The target, an archaeal nascent polypeptide-associated complex protein, poses a mixed chemical problem. Its site offers a strand edge with free backbone hydrogen-bonding groups, greasy side chains to cover, and a lysine- and arginine-rich helical region. Every structure and every effect on binding described here is computed, not measured.

Target: MLGRKMSPRALARTLKRMGITVKEIPDATEVTIRTGTEIIVIEEPKIQVMKMQGEEIFQITGKTVRKPLVVEERIEIPDEDVKLVAEQVGCSLEEAEKALIESKGDIAEAIIRLRAEKK

Starting minibinder: SEELLEFLDGLKSEYMIPLPGGTVVRVFVFENPRTGKEVFFLFEMPGESLDLDDLPPEQREILQVMALFIRAFLESDDPDEFWEILIEEMNQ

This is the structural model for those sequences.
Amino acid sequence: MLGRKMSPRALARTLKRMGITVKEIPDATEVTIRTGTEIIVIEEPKIQVMKMQGEEIFQITGKTVRKPLVVEERIEIPDEDVKLVAEQVGCSLEEAEKALIESKGDIAEAIIRLRAEKK
Amino acid sequence: SEELLEFLDGLKSEYMIPLPGGTVVRVFVFENPRTGKEVFFLFEMPGESLDLDDLPPEQREILQVMALFIRAFLESDDPDEFWEILIEEMNQ
């Protein structure tokens, strides 16, 4: 491994020779990055923008907090189960579906719940 | 190149965030092993290309510049001080 420690002054001289500029974005309080797998929140961020040949590269540091994506849990109810509950109880398909969702797909519980409501 | 291989070797995480219009923002995350602090690098590139070794020369040069920053960050005892001095020198 051939590693050389570079001082900030040496790096600055190198970047200047390459025609690169670096600017800070002041007064930022938070950066939020929503990815396909998680939400990353960077608090009290320090943000530098490097500009090179018309391209911008953002460099961000700060206090990192990772959060899961908010995922709405959806229970898939087969149409056949909805029809079965509706037939057994004598209710609408909409009522049967709602009861099945509330019962987390448990047909017996949905039927019992609906019958209790009709009494 | 050797710098790109070193860049990939130090990478903690990467993400791709698609944008409207067919481009993506790539996010690279590195962690300073001495301090536990993380640095995030974000830049926009043409969409759907995920092969860093097959980038256009301009974008490959961008990665080479990022590698310089990342090496300095990973070796620094005080990254905040490092960057304050860097910005001061860049603005002289």

Swaps are always in the binder, and the starting design is the current lead until a variant outranks it.

Step 1. What do E38V, E58D and L86I do? Binder E38 hydrogen-bonds to target T64 and salt-bridges with R66, E58 rests on target Q53, and L86 on target P8, L11 and A12.

Prediction: a large loss. The pose shifts and all three new residues only graze the target. Valine cannot make glutamate's polar bonds, which probably contributes.

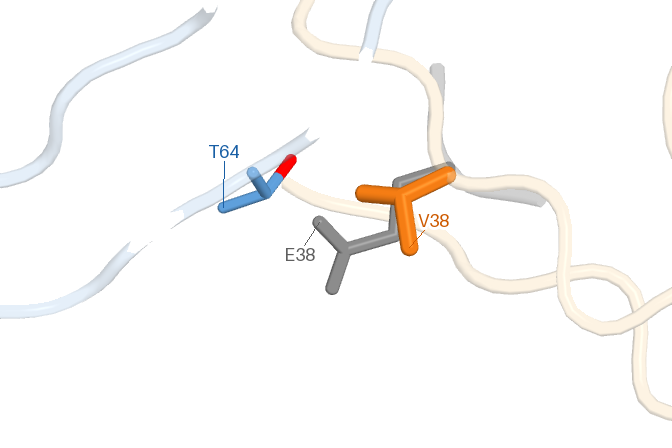
E38V near target T64, with the old binder laid onto the new pose (old side chain gray, new orange, target blue). Here and below, any dashes link polar atoms that lie close in one sampled model; only those that persist from model to model count as bonds in the text.

Step 2. How do F40H and F82Q fare? Binder F40 lies against target I33, I40, I42 and T64; F82 covers target S7, P8 and L11.

Prediction: binding suffers a loss. H40 keeps the backbone bond to target I60 but packs only against I42, and Q82 only against P8. Polar replacements likely suit these greasy patches poorly.

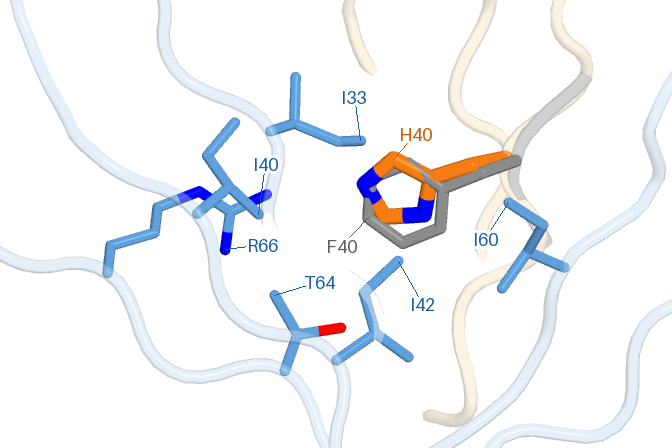
F40H among target I33, I40, I42, I60 and T64.

Step 3. What about D77S, L86M and E89Y? Binder D77 brushes target K5, L86 sits on the target helix, and E89 salt-bridges with its R9.

Prediction: a loss. None of the new residues holds a steady contact, suggesting that the binder's third helix sits less well.

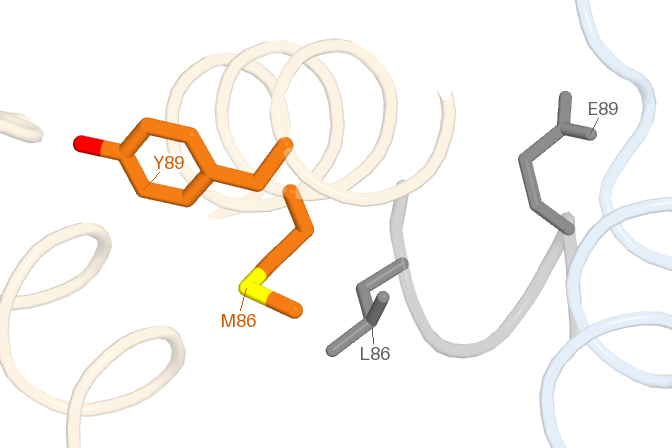
L86M and E89Y, with the old binder laid onto the new pose.

Step 4. What follows from L42W, I87K and Q92E? Binder L42 touches target I33 and I60, I87 meets target V22 and Q48, and Q92 grazes target K16.

Prediction: together they bring a loss. W42 adds packing on target F58, and K87 trades its old partners for a salt bridge with target E24. The contacts offer no clear explanation.

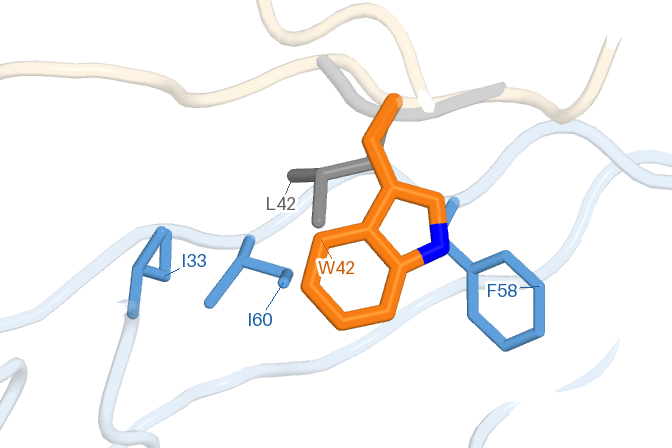
L42W beside target I33, F58 and I60.

Step 5. And L42N, A72S and D80H? Besides packing, binder L42 bonds through its backbone to target F58; A72 and D80 skim target L11 and K46, respectively.

Prediction: the loss is large. N42 keeps the backbone bond but leaves target I33 and I60, while S72 bonds to the backbone of target M6. A polar amide in greasy surroundings may be costly, though no swap is isolated.

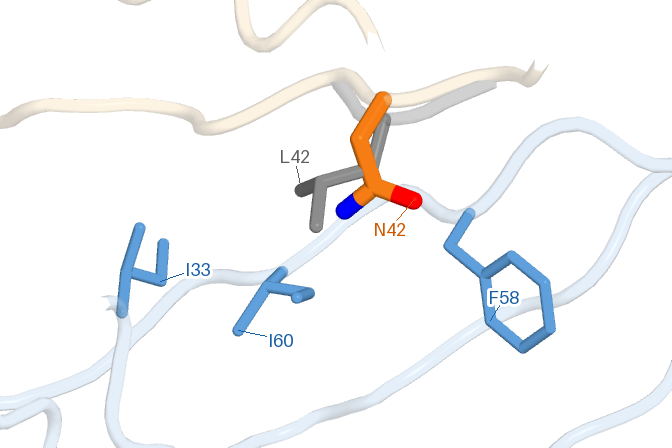
L42N beside target I33, F58 and I60.

Step 6. What comes of D9N, E38M and E58S? Binder D9 has no steady partner, E38 holds target T64 and R66, and E58 touches target Q53.

Prediction: a loss. M38 and S58 make only glancing contact. As in step 1, the missing carboxylate at 38 is a plausible cause, but position 58 changes in both.

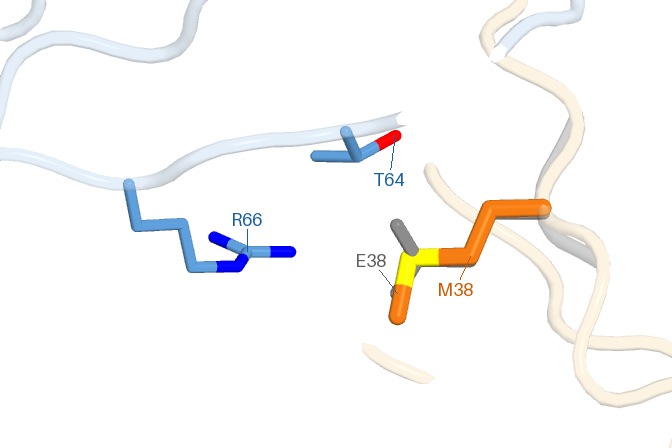
E38M near target T64 and R66.

Step 7. How do Y15D and W83M compare? Binder Y15 covers target T35, E38 and I40, hydrogen-bonding to that glutamate; W83 spans target Q48, Q59 and T61.

Prediction: little changes. D15 bonds to target T35, and M83 retains Q48 and Q59. Neither ring appears essential.

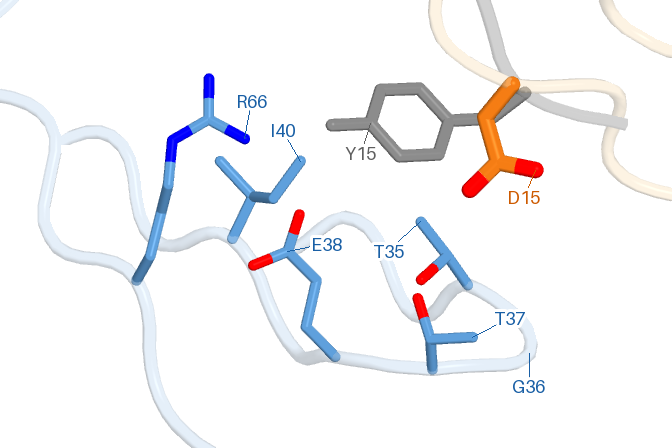
Y15D near target T35, E38 and I40.

Step 8. What happens with F41D and I62F? Binder F41 lies on target Q59, and I62 against target M52, E55 and I57.

Prediction: a large loss, with no reliable placement of the binder. A charge on the pairing strand, crowding at 62, or both could be responsible.

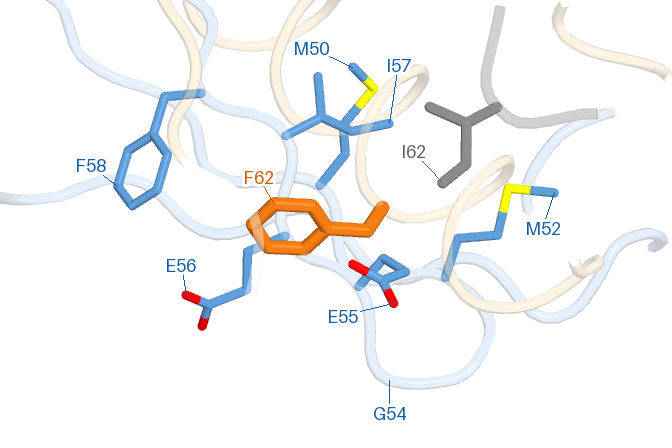
I62F near target M52, E55 and I57, with the variant laid onto the earlier pose.

Step 9. What do E58I and E75S change? Binder E58 leans on target Q53, and E75 on target K5.

Prediction: essentially a tie. Both contacts survive and I58 also reaches target E55, so neither charge seems necessary.

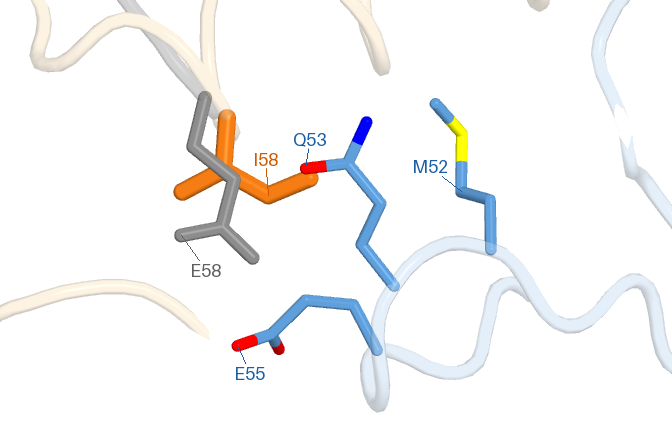
E58I beside target Q53 and E55.

Step 10. What of V65A and E89A? Binder V65 nestles among target M18, I20, M50 and M52; E89 pairs with target R9.

Prediction: no clear gain or loss. A65 retains only target M18, and A89 loses the salt bridge but keeps a backbone bond to target K16. New contacts from binder I62 may compensate.

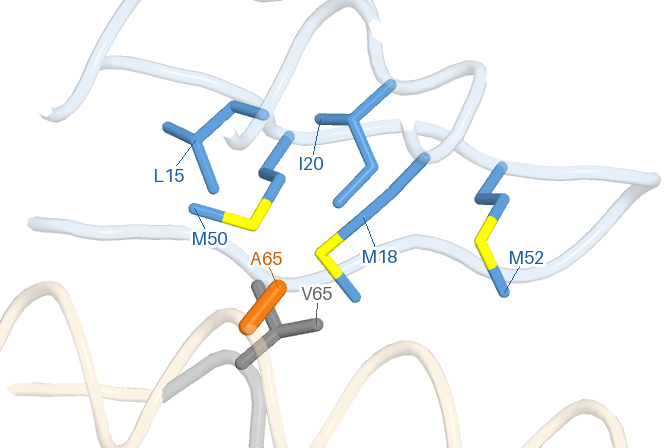
V65A among target M18, I20, M50 and M52.

Step 11. How do L42A, E61A and W83M fare? Binder L42 meets target I33 and I60, E61 hydrogen-bonds to target Q53, and W83 covers target Q48, Q59 and T61.

Prediction: they come out about even. Contacts thin at all three positions, but A42 keeps its backbone bond. Lost leucine packing alone therefore seems unlikely to explain step 5.

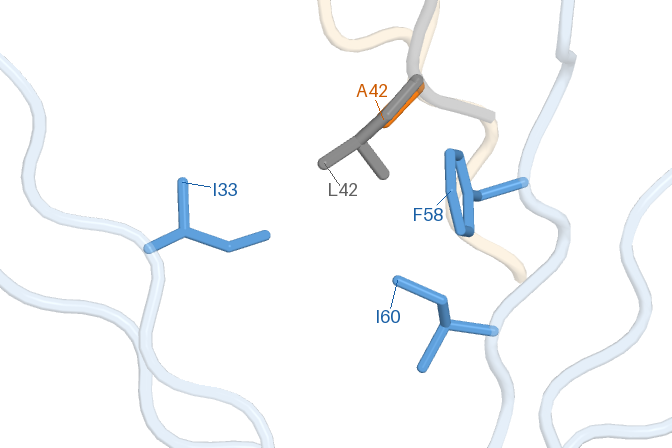
L42A beside target I33, F58 and I60.

Step 12. What results from E38Y, V39Q and N91H? Binder E38 holds target T64 and R66, V39 rests on target T61, and N91 grazes target V22.

Prediction: the loss is large, and no dependable pose emerges. Removing the glutamate is again a suspect, alongside the neighbouring swap.

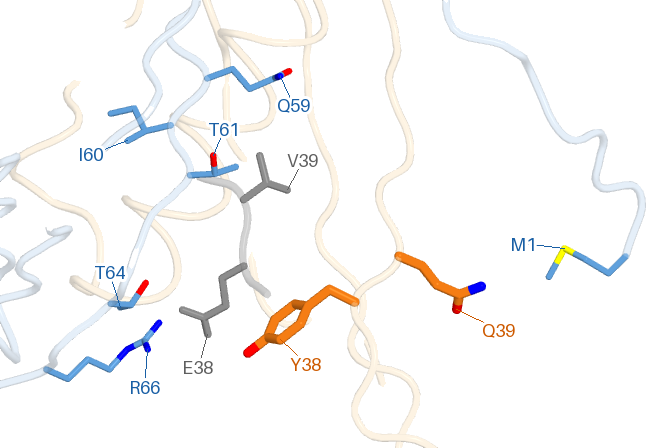
E38Y and V39Q near target T61, T64 and R66, with the variant laid onto the earlier pose.

Step 13. What about E58V and D80E? Binder E58 contacts target Q53, while D80 skims target K46.

Prediction: much the same as the current lead. Both contacts persist. Tolerance at 58 points toward position 38 in steps 1 and 6.

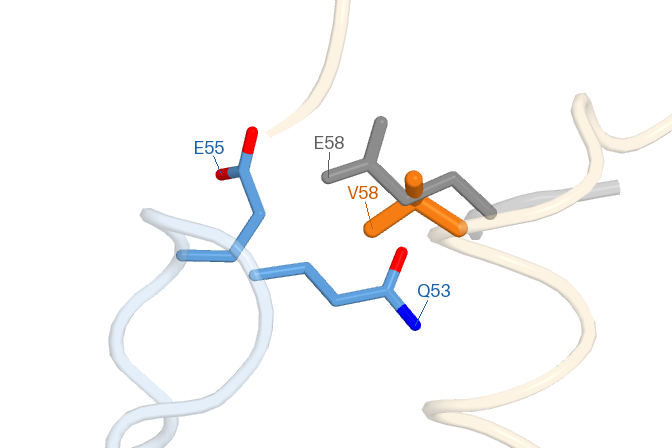
E58V beside target Q53 and E55.

Step 14. What do R60D, A72G and W83L do? Binder R60 has no steady partner, A72 brushes target L11, and W83 lies across target Q48, Q59 and T61.

Prediction: a gain, making this the current lead, with all three swaps carried forward. The new residues have little or no target contact, but binder K37, F41 and M90 newly reach target T61, I57 and I20, respectively. Reduced bulk may let the surfaces settle together, though no single swap can be credited.

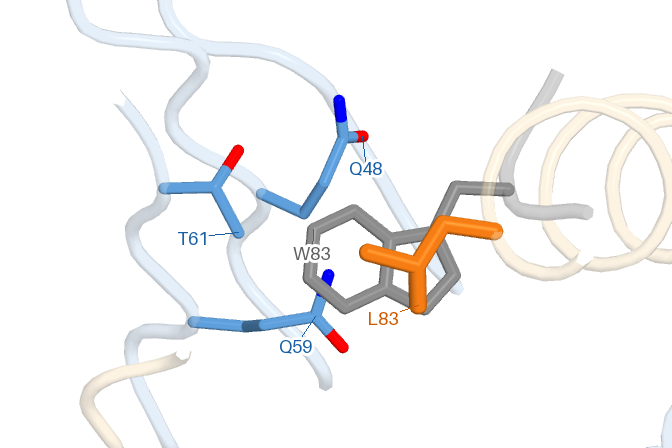
W83L near target Q48, Q59 and T61.

Step 15. How do F43W and I62V fare? Binder F43 touches target I57, and I62 now meets target E55 and I57.

Prediction: this pair brings a gain and is kept in the current lead. W43 stays on target I57 and hydrogen-bonds to E55, while V62 adds target M52. The indole NH, which phenylalanine lacks, may help, as may a smaller side chain at 62.

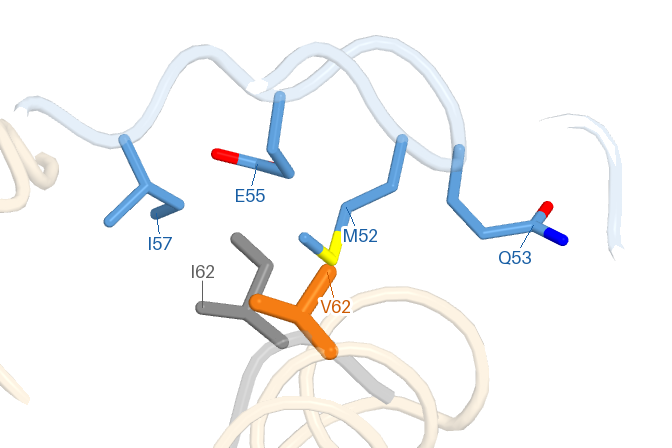
I62V among target M52, E55 and I57.

Step 16. What follows from D51N and E61A? Binder D51 has no lasting contact, and E61 hydrogen-bonds to target Q53.

Prediction: no real change. A61 gives up that bond, which probably contributes little because water can replace it.

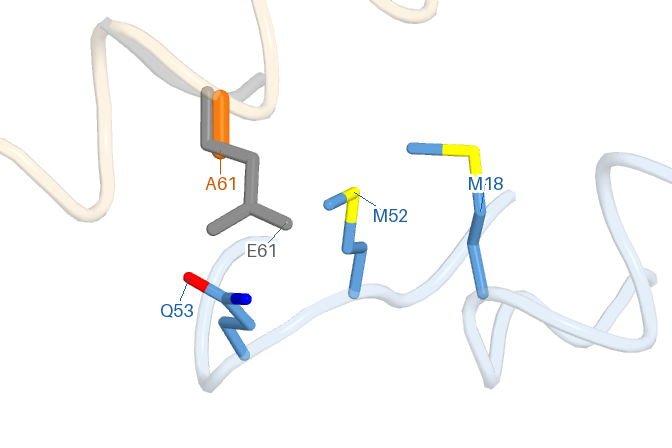
E61A near target M52 and Q53.

Step 17. And L42A with E61A? Binder L42 touches target I60 and bonds to the backbone of F58; E61 holds target Q53.

Prediction: the result is about level. Both side-chain contacts fade while the backbone bond remains, again suggesting that strand pairing matters more here.

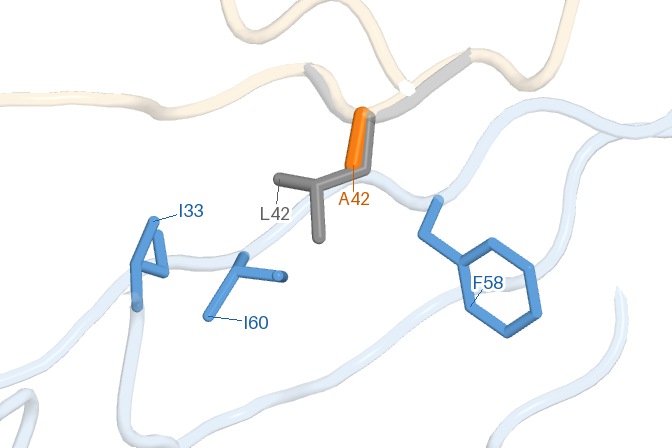
L42A beside target I33, F58 and I60.

The best design comes from step 15 and carries F43W, R60D, I62V, A72G and W83L. It is predicted to bind better than the start, with a confidently modelled interface.

Final minibinder: SEELLEFLDGLKSEYMIPLPGGTVVRVFVFENPRTGKEVFFLWEMPGESLDLDDLPPEQDEVLQVMALFIRGFLESDDPDEFLEILIEEMNQ

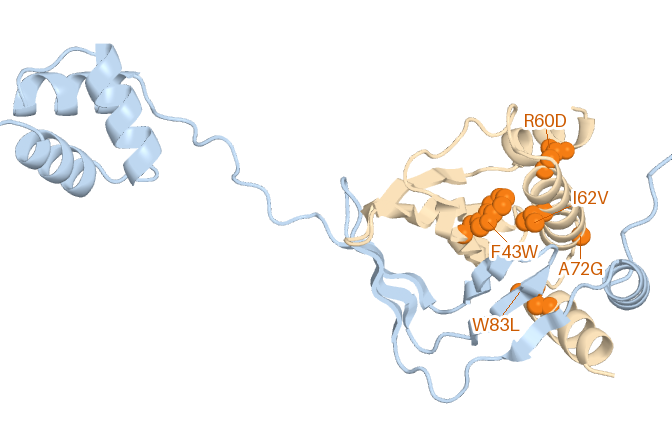
The final complex, with the target pale blue, the binder pale orange and changed side chains as orange spheres.

The predictions favor a binder whose strand pairs with target F58 and I60 through the backbones of positions 42 and 40. Along it, they favor glutamate at 38 for target T64 and R66, phenylalanines at 40 and 41 for the target's isoleucines, leucine or alanine at 42, and tryptophan at 43 for target E55 and I57. On the binder's helices, they favor a compact hydrophobic residue at 62, and F82 and L86 against target P8 and L11. Positions 15, 58, 61, 65 and 83 tolerate the smaller or less polar alternatives, or in the case of 15 the aspartate, tried in otherwise level variants.

Because swaps come in groups, the warnings are inferences: avoid removing the carboxylate at 38, putting polar side chains at 40, 41, 42 or 82, adding bulk at 42 or 62, and replacing the leucine at 86.